The target is a STAS domain-containing protein from Pseudoalteromonas.

Target sequence: MEIVDLNFQFDKNNNRIVFNAECRLSSISQQKAVHSLLQYLSREHVSMFTLDMSVIEILDLSAELFIYQIVKLLKKNKDKCLIIRTNDQSYQQRKLIKNILKIDQNIQLEFV

Starting nanobody: EVQLAESGGGLVEPGGSLRLSCAASGRTFSLYNMGWGRQAPGKQRELVATILSNGNRFYVDSVKGRFTISRDNAKNTVYLQMNSLKPEDTAVYYCNAVAFLDDDDISQSWGQGTQVTVSS

The predicted pose of the binder on its target:
Amino acid sequence: MEIVDLNFQFDKNNNRIVFNAECRLSSISQQKAVHSLLQYLSREHVSMFTLDMSVIEILDLSAELFIYQIVKLLKKNKDKCLIIRTNDQSYQQRKLIKNILKIDQNIQLEFV
Amino acid sequence: EVQLAESGGGLVEPGGSLRLSCAASGRTFSLYNMGWGRQAPGKQRELVATILSNGNRFYVDSVKGRFTISRDNAKNTVYLQMNSLKPEDTAVYYCNAVAFLDDDDISQSWGQGTQVTVSS
Repeated sequence: MEIVDLNFQFDKNNNRIVFNAECRLSSISQQKAVHSLLQYLSREHVSMFTLDMSVIEILDLSAELFIYQIVKLLKKNKDKCLIIRTNDQSYQQRKLIKNILKIDQNIQLEFV
Repeated sequence: EVQLAESGGGLVEPGGSLRLSCAASGRTFSLYNMGWGRQAPGKQRELVATILSNGNRFYVDSVKGRFTISRDNAKNTVYLQMNSLKPEDTAVYYCNAVAFLDDDDISQSWGQGTQVTVSS
């Protein structure tokens, strides 16, 4: 686990970001962690990357935008598939998935 | 709506090969993104290979170059050819099917799993 924040964890060895149930990223210190992760991802060559949203219950706008930034950044690598780990009982997560699909269609789901 | 049945698992020595098959029942197989996930003891299930409905294939780095996913839409079957197997590939392998349906609905199925054990 390479980058740790109270709102998400980044597992570099498995190319996975795990979001916590309450995810708010509007503070300056939280935005520094976001910026560091986005810089790392801009240089990485990965074939499959996982966004684990399965426990998300609460997002602020900054956290939602961060998710879309990751998707847009990874979309630039056309050899990459985005895996979204999700809870099929969550209306909020379904809405996020619909919005992500407007950005990138090379997506596979993993339900918990 | 789609039902999935895996086969082809077994016990194999390191460096060996296995071919997993997943038979899908139901209509419109060609619309599904198909995949293989695996779950090792004490770990979460993870997708390791996927073949999208458009034919694009993707792999996690740990299996890239060793595993090949393919599909035969005429037989409603997806395959995983696993070469150069390692002890860390030991897991139950599950077939996965996902379709993004009209009306903002999502259809997803997993099979029952087939055990792959890589041990000397």

All structures and binding effects described here are computed predictions that await experimental confirmation.

Trial 1 makes F58Y+Y59N in the binder's CDR2 (numbering is sequential along each chain). Phe58 rests against the target's Met48, Asp79, Lys80 and Cys81, while Tyr59 only grazes Ser47 and Met48. With both mutations in place, the binder is predicted to bind better, and the pair is carried forward. Tyr58 gives up Asp79 but adds a hydrogen bond to target Asn106, and Asn59 stays peripheral. Nearby, binder Leu52 replaces Thr50 against target Cys81, and binder Leu47 leaves target Gln108. The new hydroxyl is a plausible source of the gain, though neither mutation is tested alone.

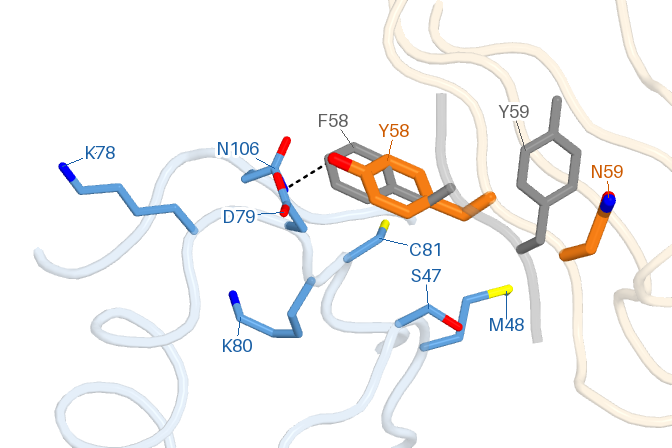
F58Y+Y59N near target Met48, Lys80, Cys81 and Asn106, with old side chains in gray, new ones in orange and target residues in blue. The close-ups each come from a single predicted structure, whose polar contacts are dashed; a bond that most other predictions lack is treated as absent in the text.

Trial 2 makes L52F in CDR2, where the leucine lies against target Cys81 and Asn106. Modelled binding falls sharply. The variant has no reliable placement on the target, so its contacts cannot be read. A rigid aromatic ring may be too bulky for a space that accommodates leucine.

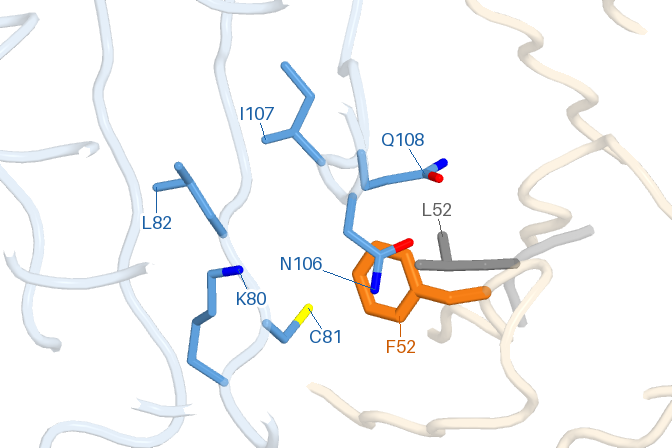
L52F beside target Cys81, Asn106 and Gln108.

Trial 3 makes T50D+Y58Q in CDR2. Thr50 hydrogen-bonds to target Gln108, and Tyr58 covers target Met48, Lys80 and Cys81 while bonding to Asn106. Against the best design so far, the pair is expected to lose by a wide margin. No dependable complex emerges. Burying a carboxylate and removing an aromatic surface could each be costly, and this trial cannot separate them.

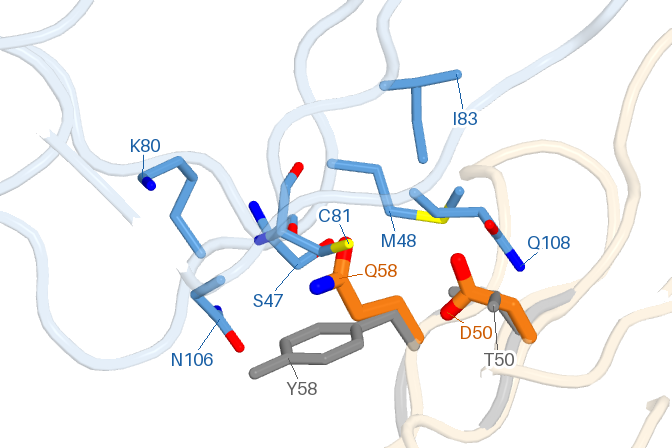
T50D+Y58Q laid onto the earlier design's pose, near target Met48, Cys81 and Gln108.

Trial 4 makes Y58R, replacing the same ring over target Met48, Lys80 and Cys81 with a long, charged side chain. Following this mutation, the complex shows severely impaired predicted binding, and its geometry is uncertain. Arginine probably cannot reproduce the ring's packing, and its positive charge may be unwelcome beside Lys80.

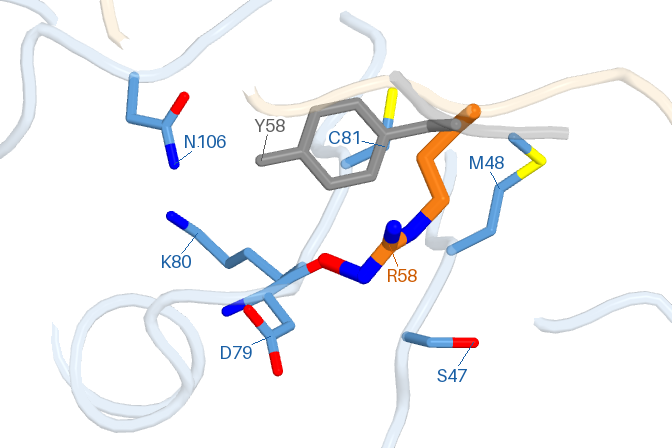
Y58R among target Met48, Asp79, Lys80 and Cys81.

Trial 5 makes Y58F+V98L. It removes the hydroxyl from Tyr58, which bonds to target Asn106, and enlarges CDR3's Val98, which sits against target Gln108 and Leu109. This form is predicted to grip far less tightly, with no well-defined binding mode. Phe58 is compatible with the starting interface, so crowding by Leu98 is a reasonable suspicion, but the two effects are not isolated.

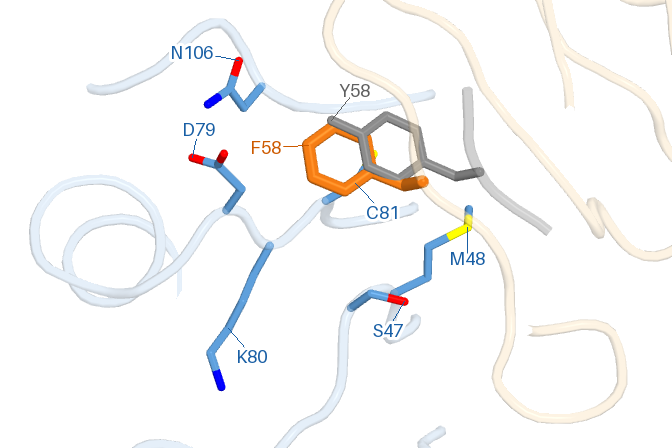
Y58F with target Met48, Lys80, Cys81 and Asn106.

Trial 6 makes L52N+N54S in CDR2. Leu52 contacts target Cys81 and Asn106, whereas Asn54 only brushes Asn106. With these mutations, the binder is expected to bind much worse, and it cannot be placed with confidence. Losing leucine's nonpolar surface seems the likelier cause, given how little Asn54 touches, although the serine may contribute.

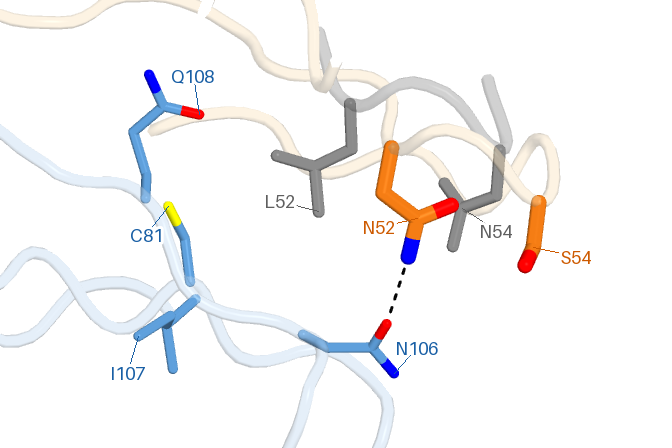
L52N+N54S near target Cys81, Asn106 and Ile107.

Trial 7 makes Y58Q alone, taking the aromatic ring away from target Met48, Lys80 and Cys81. Estimated binding is greatly diminished, and no trustworthy arrangement is found. This mutation is therefore enough for a large loss without T50D. Glutamine can form hydrogen bonds, as can arginine, which suggests that a polar group at this position is little use without the ring beneath it.

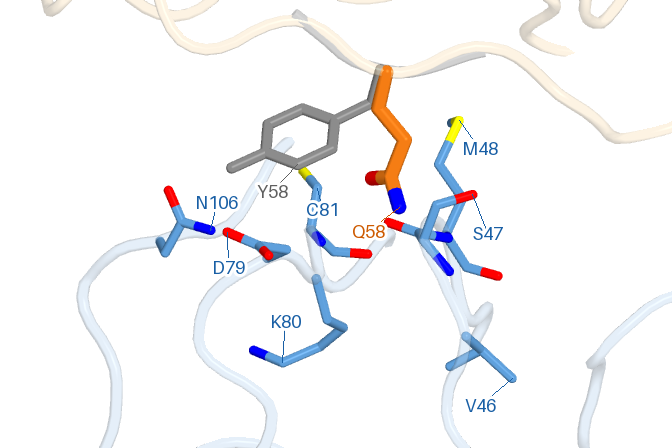
Y58Q laid onto the earlier design's pose, beside target Met48, Lys80 and Cys81.

Trial 8 makes T50A+V98A, trimming the threonine that bonds to target Gln108 and the valine that touches target Gln108 and Leu109. The pair is predicted to lose heavily to the best design so far. Its position on the target is unresolved. Alanine offers neither threonine's hydroxyl nor valine's bulk, so the binder may lose two supports on the same target strand.

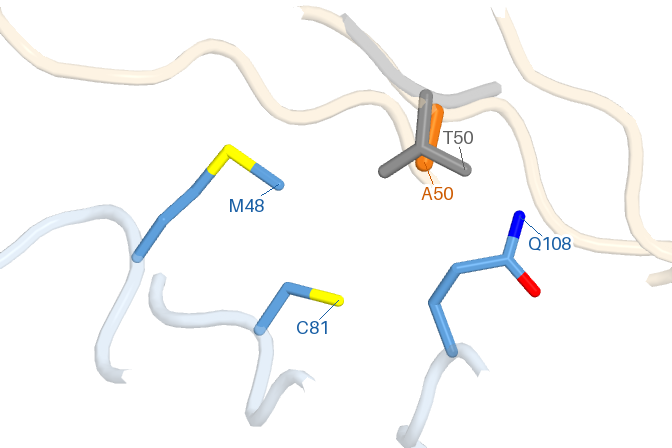
T50A with target Met48, Cys81 and Gln108.

Trial 9 makes V98A by itself, shortening the side chain against target Gln108 and Leu109 while keeping Thr50. Computed binding is strongly impaired. Ala98 loses Leu109 and scarcely reaches Gln108. Binder Asn54 gains a hydrogen bond to target Asn106, but in the framework Arg45 loses its backbone hydrogen bond to target Arg85, and Leu47 loses both its backbone bond and its packing with target Glu110. Valine appears to help seat the binder along the strand, with effects well beyond its own contacts.

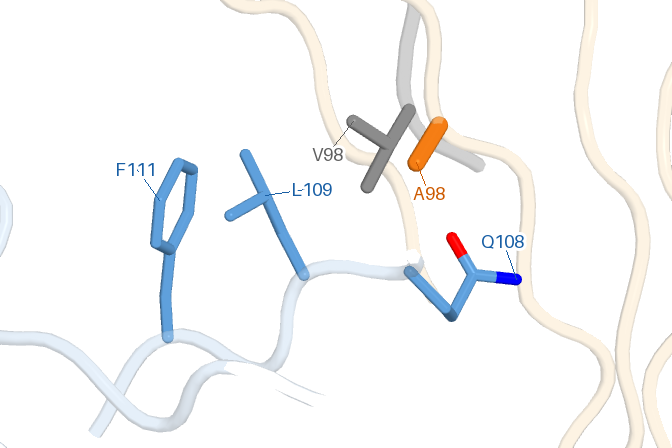
V98A facing target Gln108, Leu109 and Phe111.

Trial 10 makes F100Y in CDR3, where the phenylalanine nestles against the target's helical Leu101 and strand residue Leu109. The tyrosine form is predicted to hold the target far less tightly, and it yields no convincing complex. The added hydroxyl may be buried among the leucines without a partner. At position 58, by contrast, the same substitution finds a hydrogen bond.

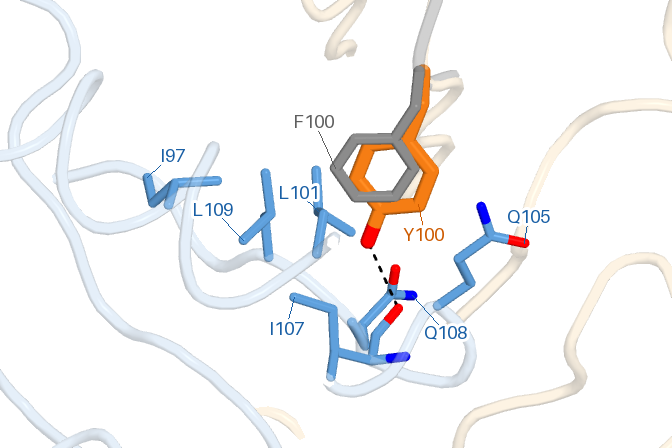
F100Y among target Ile97, Leu101, Ile107 and Leu109.

Trial 11 makes N33V+D104W. Asn33 in CDR1 hydrogen-bonds to the backbone of target Ile107 and, through its own backbone, to target Gln108. Asp104 in CDR3 lies against target Lys98 and forms a salt bridge with it. With both replaced, the binder is expected to bind much worse, and its placement is unclear. Valine's side chain cannot hydrogen-bond and tryptophan has no charge to pair with lysine, so either could be responsible.

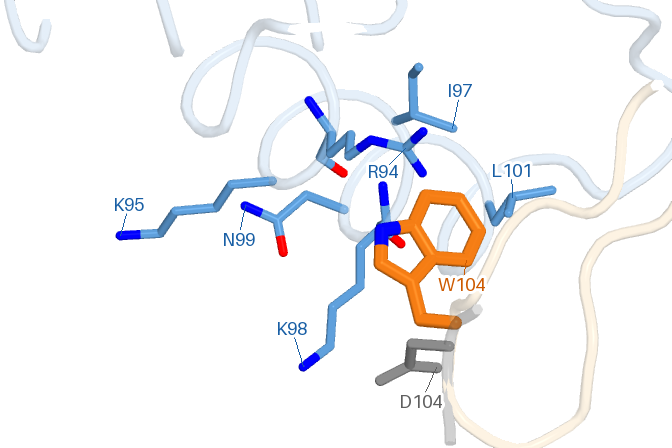
D104W laid onto the earlier design's pose, near target Ile97, Lys98 and Leu101.

Trial 12 makes T50E+Y58R, putting charges in place of the threonine bonded to target Gln108 and the tyrosine over target Met48, Lys80 and Cys81. Modelled binding drops steeply, leaving no reliable structure to inspect. Y58R already produces a large loss alone, so little can be concluded about glutamate at position 50.

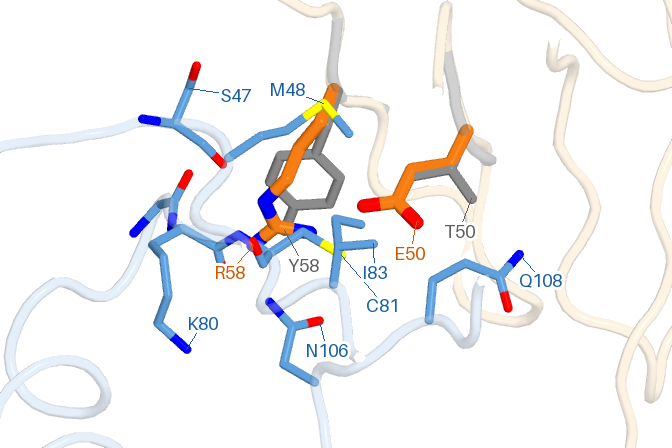
T50E+Y58R laid onto the earlier design's pose, with target Met48, Lys80, Cys81 and Gln108.

Trial 13 makes Q108Y in CDR3, where the binder's own Gln108 leans on target Phe111. Against the best design so far, the mutation wins on predicted binding and is kept. Tyr108 retains Phe111 and also reaches the target's loop residue Asp88, touching it and forming a hydrogen bond. Binder Thr50 regains contact with target Cys81. Tyrosine probably suits this spot because it offers a ring to the aromatic neighbor and a hydroxyl to the acidic one.

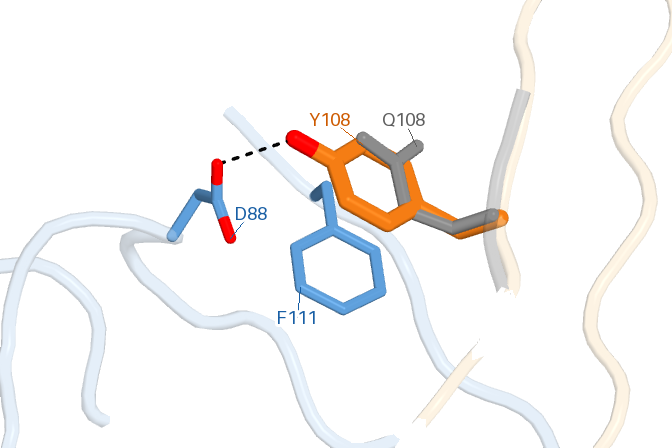
Q108Y beside target Asp88 and Phe111.

Trial 14 makes N96Y in CDR3, replacing an asparagine that hydrogen-bonds to target Gln108. The resulting complex shows improved computed binding, and the mutation is carried forward. Tyr96 trades that bond for hydrogen bonds to the backbone of target Leu109 and Phe111, and it lies along Leu109 and Glu110. The backbone bond to target Gln108 passes from binder Asn33 to Met34, and binder Val98 no longer touches that glutamine. The longer side chain seems to engage the strand more fully, combining packing with bonds to main-chain groups.

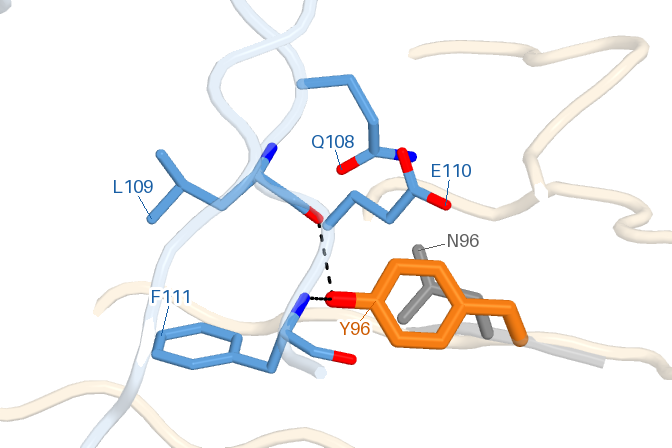
N96Y alongside target Gln108, Leu109, Glu110 and Phe111.

Trial 15 makes T28F in CDR1, at a threonine with no lasting target contact. This form is predicted to grip about as tightly as the best design so far, and it is not adopted. Phe28 also finds no steady partner, so the extra hydrophobic surface presumably goes unused.

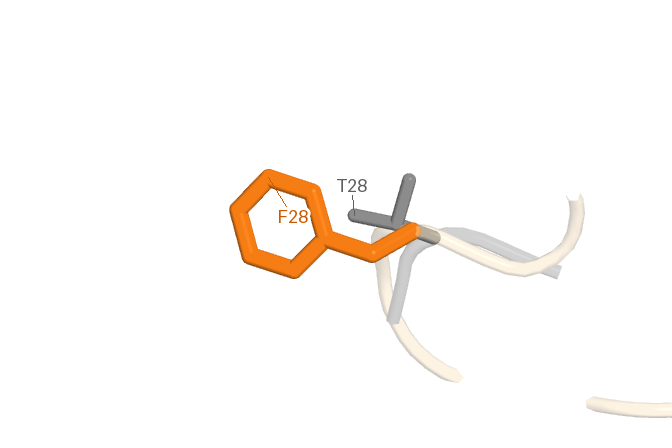
T28F, with no target residue close enough to be drawn.

Trial 16 makes L31I+R57A, in CDR1 and CDR2 respectively. Neither original residue touches the target consistently. With the pair in place, the binder is predicted to bind better, and both mutations are kept. Ile31 and Ala57 likewise make no steady contact, but neighboring Tyr58 gains a hydrogen bond to the backbone of target Lys78. An indirect adjustment of the loops is possible, though the contacts do not show how the gain arises or which mutation supplies it.

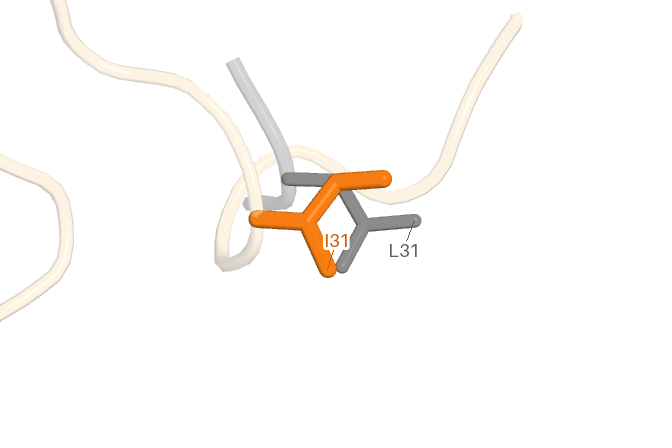
L31I, with no target residue near enough to appear.

Trial 17 makes I106N in CDR3, where the isoleucine sits against target Leu109 and Phe111. Estimated binding is much reduced, and the mutation is dropped. The binder's new Asn106 has no stable contact, and Leu47 loses its backbone hydrogen bond to target Glu110. Binder Thr50 and Tyr96 pick up packing against target Gln108, apparently without compensating. A polar amide is probably a poor match for this nonpolar patch.

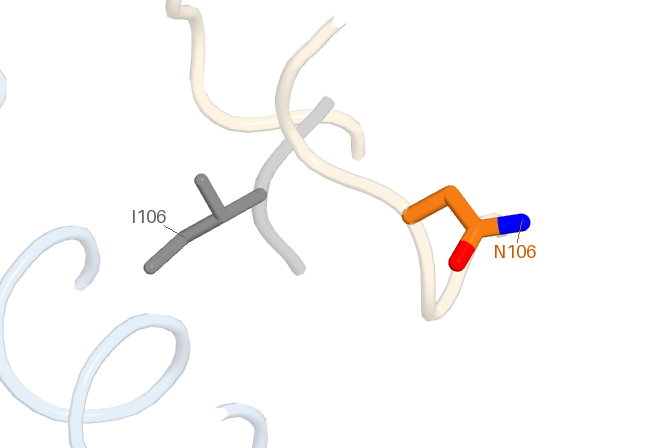
I106N with the old binder laid onto the new pose and no target residue close enough to be drawn.

The best design overall is the one from trial 16. It carries L31I+R57A+F58Y+Y59N+N96Y+Q108Y and is predicted to bind far better than the starting nanobody, with a confidently modelled interface.

Final sequence: EVQLAESGGGLVEPGGSLRLSCAASGRTFSIYNMGWGRQAPGKQRELVATILSNGNAYNVDSVKGRFTISRDNAKNTVYLQMNSLKPEDTAVYYCYAVAFLDDDDISYSWGQGTQVTVSS

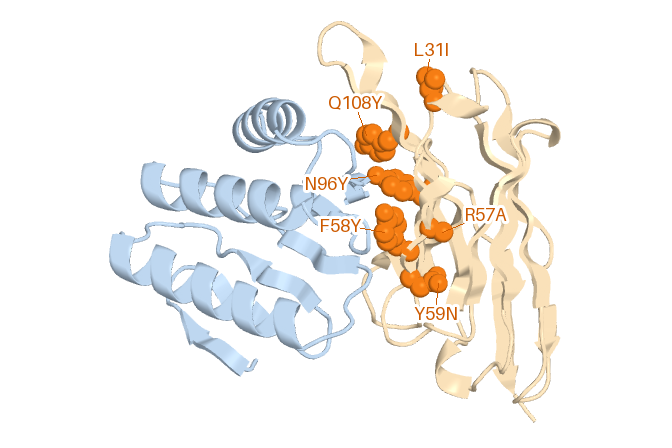
The whole final complex, with the target in pale blue, the binder in pale orange and side chains that differ from the start as orange spheres.

The predictions favor a binder whose CDR3 covers the target strand from Gln108 to Phe111 with well-fitted nonpolar side chains. Binder Val98 meets Leu109, Phe100 spans Leu101 and Leu109, and Ile106 spans Leu109 and Phe111. Around this core, tyrosine is favored where it can both pack and hydrogen-bond, as Tyr96 does along the strand backbone and Tyr108 does at target Asp88 and Phe111.

In CDR2, they favor an aromatic ring at position 58 over target Met48 and Asp79 to Cys81, with the final tyrosine also bonding to the Lys78 backbone, and leucine at 52 against target Cys81 and Asn106. Binder Asn33, Thr50 and Asp104 meet target Ile107, Gln108 and Lys98 respectively. Keeping these polar residues is prudent, although each is changed only alongside another mutation. The framework contributes too, including backbone bonds from Arg45 and Leu47 to target Arg85 and Glu110, and a salt bridge from Glu46 to target Arg16.

The predictions argue against replacing the binder's ring at 58 with a flexible polar or charged chain, enlarging Leu52 to phenylalanine, shrinking Val98, or adding polarity at Phe100 or Ile106. They favor preserving that packing and extending it at the edges, where the target offers a hydrogen-bond partner.